Engineer: The target is a RusA family crossover junction endodeoxyribonuclease from Nitrospirota.

Target sequence: MSAQELFLTLPIPPSINHQYATVNGRRILSSKGRHYKTTVAQLIMSTLTSSSLRSVLLENLHTHTLTLSVWFYFTSALRRDIDGGLKIAQDAICNAMEINDNRITTLHLYKAIDKDSPRMECALSIVQSSPLSRQKRKTAQRQSSQPSHFPFHRTRQ

Starting minibinder: MEEIEIIEFTFTLEEYLKMKEGILLGIYQFKQEAKDDDDEPSVELLVGGKKHRIKNPVSFLRIMDKAIEENAKKDSKIKSFELIFTRKKK

Folding the sequences together gives this model.
């Protein structure tokens, strides 16, 4: 765990046909979709509770624009729609982290074959601001001010 | 007239340190279920008599970290914590 990136190894999400069900004309999460999101949340909570860097990481992830990188490792060359699994995984991560998904401004998506270890590796990382980048968005971004509503303000006596 | 369901969960610091992942997951699941079924779910945490509204498991973790840190620095030791889950009952 670093102070600038949350790295997760997740199970491959269920197929899009099994993520949602239609009930009374509405699309809701199926039991498999709910289980996947709970599994993601559990892995995130385990990662955060085991890290001494979590306070700095959480501050960074909540105050910066973000990049999400995803590596799908499938067992075979079977054609899989990787954006179908991407949505539920991104929703699960953002929900568990309480991050609005509109703060993810860059997405990197990769696909590979690994017969022995099917998995989805995810990295949620900050986009480092430079003075020049900040000039483009200085009125829309308050890196140190917005998170001041969080109770992580440390008071030293 | 509306009925309100209230679930209270009290824990010590020792219990928190052993169960924090489970407690975080419980908060997550309550919020997810309430989102699907009911409006107006509420989670509150009492720390030394002060109420904190818990928006999500991450904010709970941050509040607990701060409380433990301050408890270690002060002569007054908080021995127990209470989570209060509230939702409208249909």
């Amino acid at each position: 765990m670093s102070a600038q990136e949350l790295f997760l190894t997740l199970p491959i999400p269920p197929s899009i046909n099994h993520q949602y069900a239609t009930v009374n004309g509405r699309r809701i999460l199926s039991s498999k979709g709910r289980h996947y999101k709970t599994t993601v949340a559990q892995l995130i909570m385990s990662t955060l509770t085991s890290s001494s860097l979590r306070s700095v990481l959480l501050e960074n992830l909540h105050t910066h624009t973000l990049t999400l990188s995803v590596w799908f490792y499938f067992t075979s060359a079977l054609r899989r729609d990787i954006d179908g699994g991407l949505k539920i995984a991104q929703d699960a991560i953002c929900n568990a982290m309480e991050i609005n998904d509109n703060r993810i401004t860059t997405l990197h998506l990769y696909k590979a074959i690994d017969k022995d270890s099917p998995r989805m590796e995810c990295a949620l990382s900050i986009v480092q601001s430079s003075p020049l980048s900040r000039q483009k968005r200085k009125t829309a971004q308050r890196q140190s001010s917005q998170p001041s509503h969080f109770p992580f303000h440390r008071t030293r006596q | 007239m509306e009925e309100i369901e209230i679930i209270e969960f009290t824990f010590t610091l020792e219990e928190y340190l052993k169960m924090k992942e489970g407690i975080l997951l419980g908060i997550y699941q309550f919020k997810q279920e309430a989102k699907d079924d009911d409006d107006e779910p509420s989670v509150e945490l009492l720390v030394g008599g002060k109420k904190h509204r818990i928006k999500n498991p991450v904010s709970f973790l941050r509040i607990m970290d701060k409380a433990i840190e301050e408890n270690a620095k002060k002569d007054s030791k908080i021995k127990s914590f209470e989570l209060i889950f509230t939702r409208k009952k249909k």

Analyst: The structures and effects here all come from computational prediction, with no binding measured.

Engineer: Explain what L24P with Y28R does to binding.

Analyst: The pair is predicted to impair it. Neither the start nor this candidate has a reliable placement on the target, so contacts offer no explanation. Both substitutions fall in the binder's first helix, which proline could disrupt.

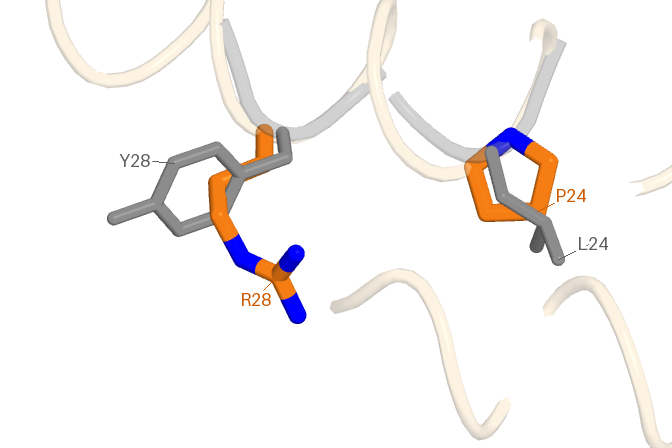
L24P and Y28R, with old side chains gray and new ones orange; target residues, blue in these close-ups, are too distant to appear. In every panel, a dashed line is a polar contact in that particular model; the text counts only contacts that most of the models share.

Engineer: Do L61Y and I63M hurt binding?

Analyst: Yes, in the prediction. They put an aromatic ring and a flexible side chain into the binder's second helix, but no dependable interface emerges to say why.

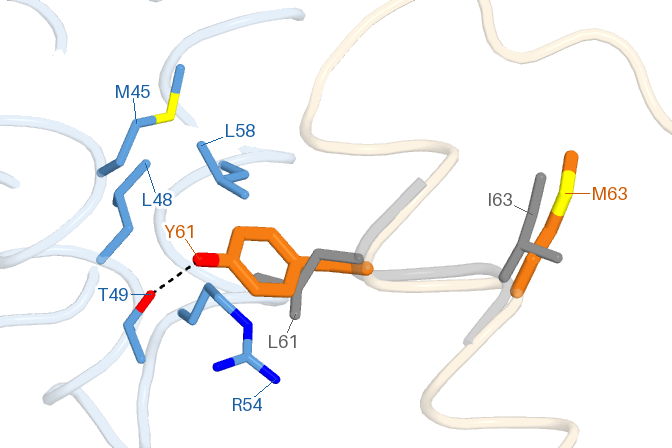
L61Y and I63M, with target M45, L48, T49, R54 and L58.

Engineer: Does L25E weaken or strengthen binding?

Analyst: It is expected to weaken it. A hydrophobic residue in the first helix becomes charged, and the binder's placement stays uncertain.

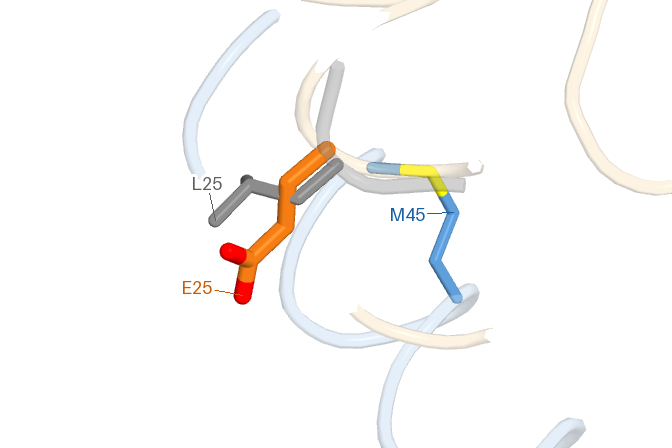
L25E, with target M45.

Engineer: Relative to the baseline, would L24Y, L25Y and V58I raise or lower binding?

Analyst: Lower it, the model suggests. Two tyrosines in the first helix and a larger branched residue in the second add bulk without establishing trustworthy contacts.

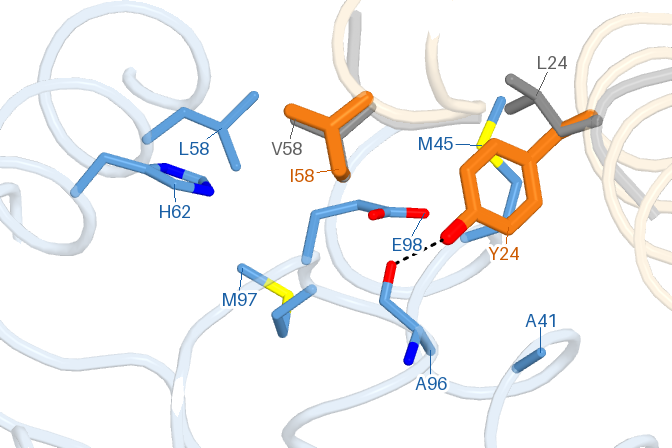
V58I and L24Y, with target residues including A41, M45, L58 and H62.

Engineer: Should I worry about G22A?

Analyst: Yes, binding is predicted to worsen. Alanine usually suits a helix better than glycine, but this change to the first helix leaves the complex unresolved. The start remains the baseline.

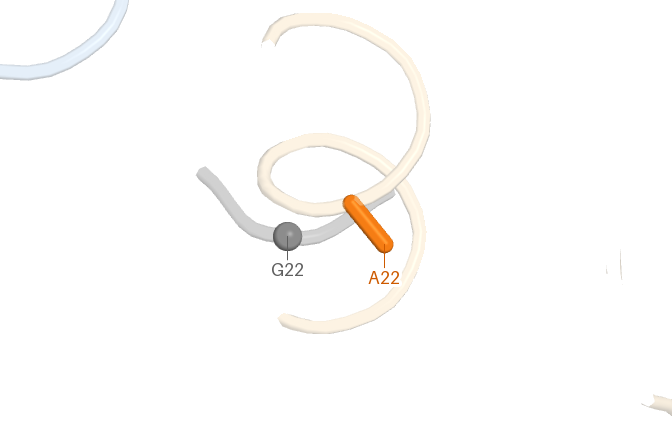
G22A, with no target residue near enough to draw.

Engineer: What happens when the binder carries L25M?

Analyst: Predicted binding improves greatly, and this becomes the baseline. The binder now has a well-defined position, with its M25 resting against A41, Q42 and M45 on a target helix. Methionine is hydrophobic like leucine but longer and unbranched, so it plausibly fits this patch in a way that leucine, charged glutamate and bulky tyrosine do not.

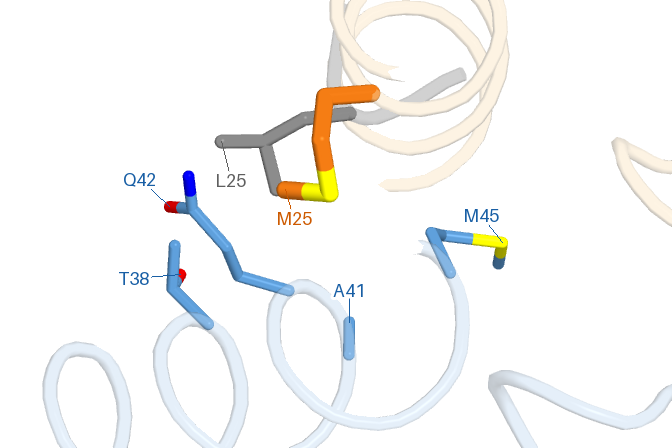
L25M, with target T38, A41, Q42 and M45.

Engineer: Explain what K20Y, L24G and M25F do together.

Analyst: They severely impair predicted binding, and the defined placement disappears. In the baseline, binder K20 lies against target T49, near the similarly charged R54, while binder L24 and M25 both touch target M45. Glycine removes packing and may loosen the helix, and phenylalanine may be too rigid at 25, but the effects cannot be separated.

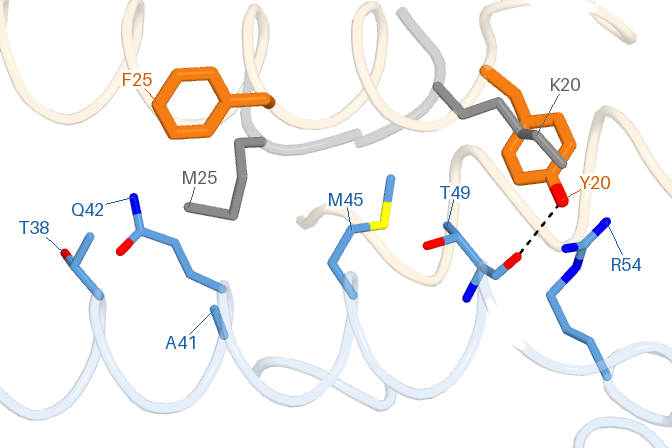
M25F and K20Y, with target residues including A41, Q42, M45, T49 and R54.

Engineer: Do D36W, P57L and V58I hurt binding?

Analyst: No, computed binding is essentially unchanged, and the baseline stays. Tryptophan forfeits the salt bridge from binder loop residue D36 to target R34. In the second helix, L57 keeps proline's contact with target M45 and adds packing and a backbone hydrogen bond with target E98. I58 touches target L58 and H62, as valine does. Meanwhile, binder N56 loses target E98, and binder L61 loses target L48. Gains and losses may cancel.

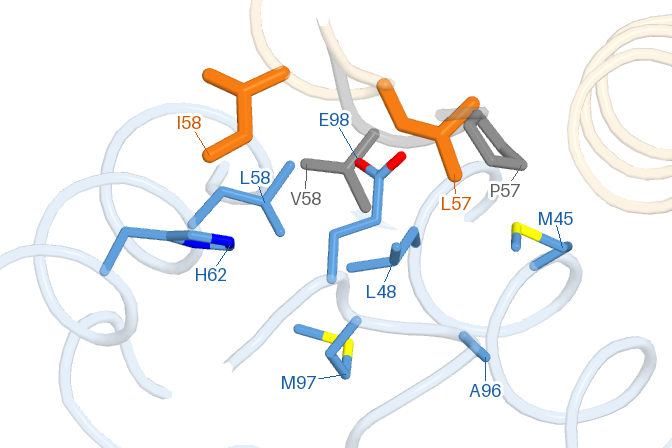
V58I and P57L, with target residues including M45, L58, H62 and E98.

Engineer: Do L45V and N56S weaken or strengthen binding?

Analyst: They strengthen it greatly in the model, and both carry forward. Binder position 45, in a strand, has no consistent target contact with either residue. In the loop before the second helix, N56 only rests against target E98, whereas S56 also hydrogen-bonds to it. The binder shifts, and its R62 loses a salt bridge to target E59. A small hydroxyl side chain seems well suited to E98, though V45 could contribute indirectly.

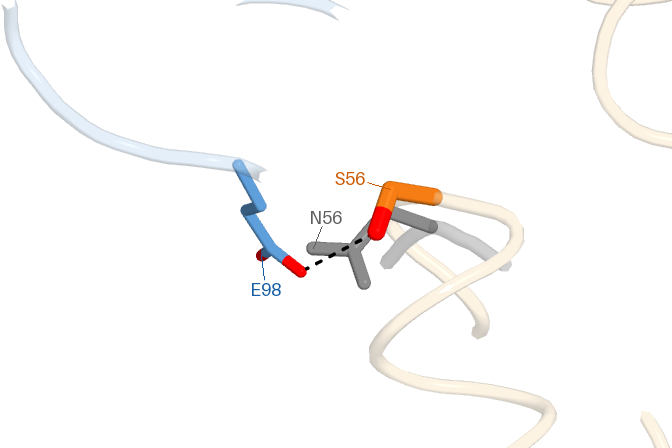
N56S, with target E98.

Engineer: Would K20A, Y28F and D37A raise or lower binding?

Analyst: Neither; predicted binding stays about level, so they are not kept. Binder A20 removes the positive charge near target R54 but only grazes T49. F28 retains tyrosine's packing against target T38 and A41 but, lacking the hydroxyl, loses the hydrogen bond to the target's K37 backbone. Binder loop position 37 has no regular contact either way. With a shift in placement, binder E21 meets target M45 and binder R62 regains target E59, perhaps compensating.

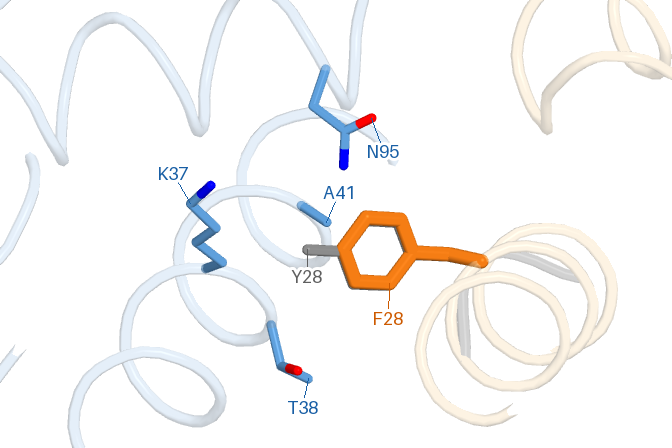
Y28F, with target K37, T38, A41 and N95.

Engineer: Should I worry about L61F and I63L?

Analyst: Yes, binding is predicted to worsen sharply. Binder F61 keeps leucine's contacts with target L48 and R54 and adds T49, while position 63 has no lasting contact before or after. The binder shifts and its R62 pairs with target E59. Those contacts don't explain the decline, and neither substitution can be blamed alone.

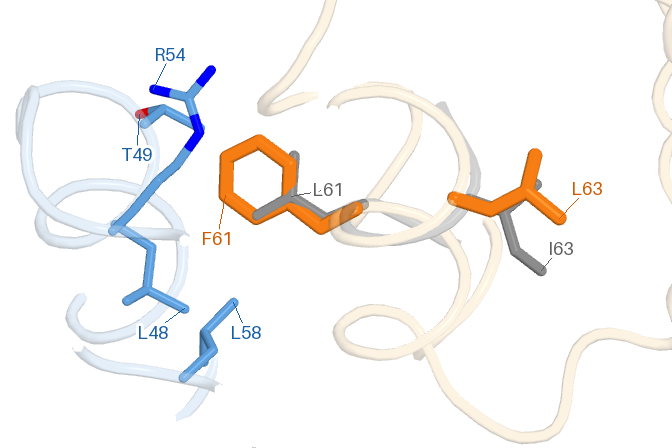
L61F and I63L, with target L48, T49, R54 and L58.

Engineer: What happens with M25L, S56K and L61R?

Analyst: Modelled binding deteriorates, and the binder sits differently. Its L25 touches target T38 and A41 instead of A41, Q42 and M45. K56 loses serine's hold on target E98 despite the complementary charge, and R61 gives up leucine's packing on target L48 and R54. Arginine plausibly suits that hydrophobic and positively charged patch poorly, though all three sites change at once.

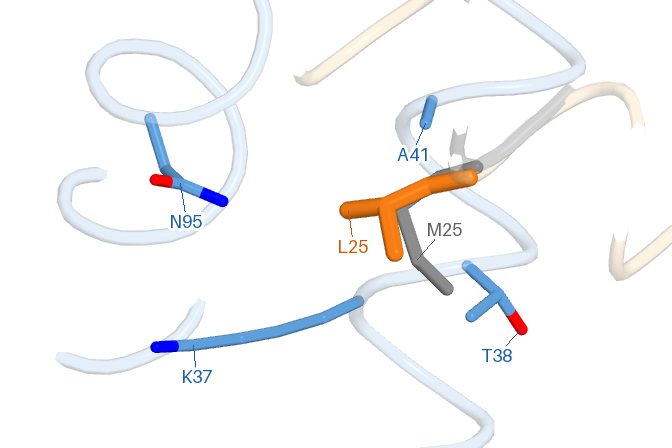
M25L, with target K37, T38, A41 and N95.

Engineer: Explain what Q32L and E82K do to binding.

Analyst: They are predicted to impair it badly, leaving no reliable placement. Binder Q32, in the first helix, hydrogen-bonds to target N95, which a leucine side chain cannot do. Binder E82, in a strand, makes no persistent target contact. The lost bond is the more direct suspect, but the charge reversal may matter too.

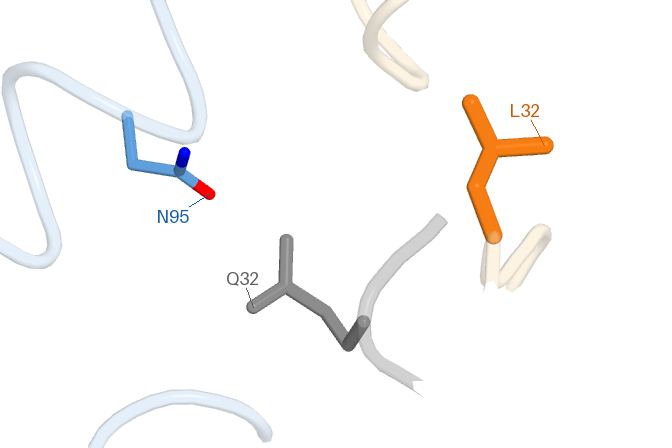
Q32L, with target N95.

Engineer: Do L24A, P57G and L61F hurt binding?

Analyst: No, the prediction is that they help, and all three join the baseline. Binder A24 only brushes target M45, where leucine packs. G57 trades proline's contact with M45 for a backbone hydrogen bond to target E98, perhaps using the amide hydrogen that proline lacks. F61 adds target M45 to its L48 and R54 contacts.

Elsewhere, binder E21 gains packing on target M45 and T49, and binder Y28 hydrogen-bonds to target N95. Binder M25 loses target M45, while binder S56 and R62 lose hydrogen bonds to target E98 and the L58 backbone, respectively. The smaller residues may make room for the ring, which would help explain why L61F fares differently alongside I63L.

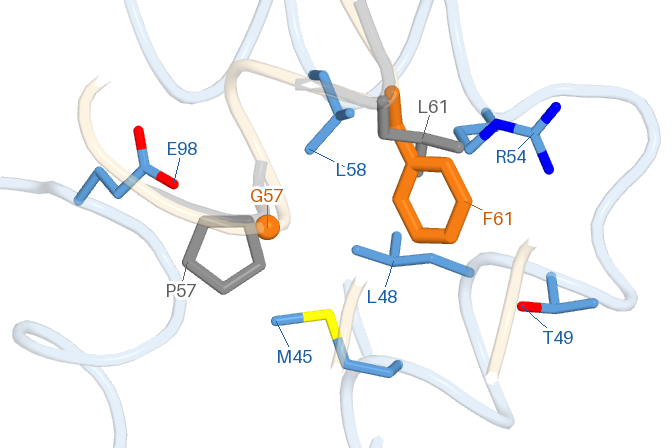
L61F and P57G, with target M45, L48, T49, R54, L58 and E98.

Engineer: Does H52F weaken or strengthen binding?

Analyst: Neither; predicted binding is about the same, and the baseline stands. Neither ring at this binder strand position engages the target consistently. Binder V58 loses a contact with target M45, apparently at little cost.

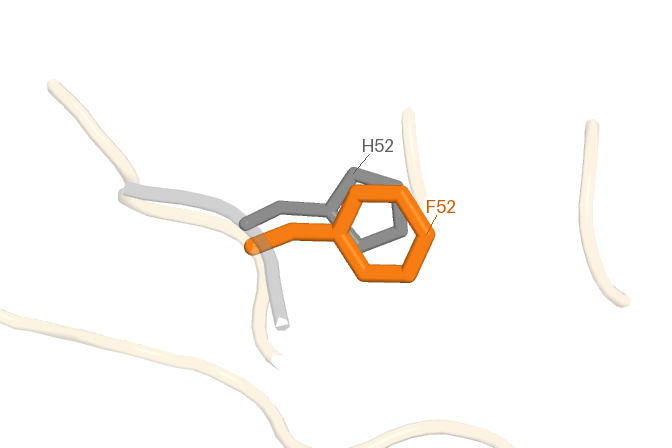
H52F, with no target residue close enough to show.

Engineer: Would K35V raise or lower binding?

Analyst: Lower it steeply, the model says, and the placement becomes uncertain. Binder K35 sits in a loop near target R34, so removing its charge might seem helpful. The contacts don't account for this result; branched, hydrophobic valine may alter the loop's shape.

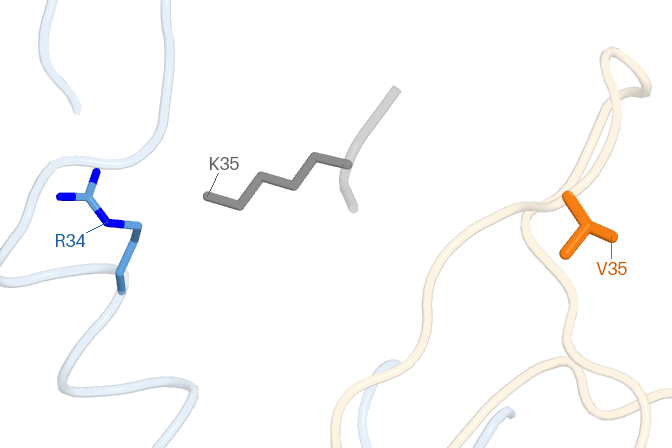
K35V, with target R34.

Engineer: Should I worry about Y28F, Q32E and K73S?

Analyst: Yes, predicted binding falls greatly, with no dependable complex. Binder Y28 packs against target A41 and A96, and both it and binder Q32 hydrogen-bond to target N95. Phenylalanine lacks the hydroxyl, and glutamate replaces an amide with a charge. Binder K73, in the second helix, has no stable target contact. Y28F appears in an earlier level candidate, so Q32E or the joint disturbance at N95 seems the likelier cause.

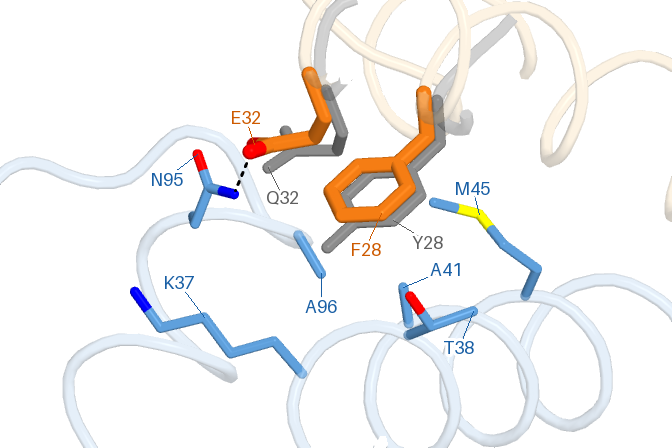
Y28F and Q32E, with target residues including A41, N95 and A96.

Engineer: Which design is best overall?

Analyst: The one carrying L24A, L25M, L45V, N56S, P57G and L61F. Its predicted binding is far better than the start's, with a confidently modelled interface.

Final sequence: MEEIEIIEFTFTLEEYLKMKEGIAMGIYQFKQEAKDDDDEPSVEVLVGGKKHRIKSGVSFFRIMDKAIEENAKKDSKIKSFELIFTRKKK

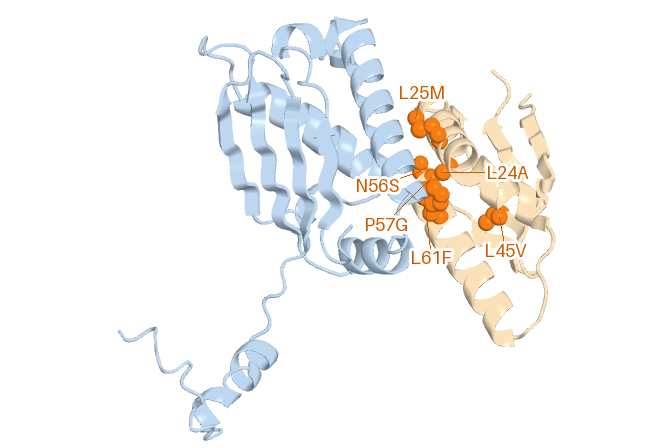
The final complex, with the target pale blue, the binder pale orange and side chains that differ from the start as orange spheres.

Engineer: What does this target want from a binder?

Analyst: The predictions favor two helices covering the surface around target M45, with hydrogen bonds nearby. On the binder's first helix, they favor flexible, hydrophobic M25 against target A41 and Q42, the one gain traced to a single substitution. Binder E21 hydrogen-bonds to target Q42 and S46, while the hydroxyl of Y28 and the amide of Q32 suit target N95.

At the start of the second helix, they favor small S56 and G57, which with V58 and S59 offer backbone hydrogen bonds to target E98. Binder V58 and F61 supply hydrophobic packing across target M45, L48 and L58, with the ring favored only in the company of A24 and G57. Binder R62 and D65 form salt bridges with target E59 and R54.

The predictions argue against valine at binder position 35 and charged or aromatic residues at 25. Less certainly, since these come in combinations, they disfavor proline or glycine at 24, replacing the amide at 32, and long, positively charged side chains at 56 and 61.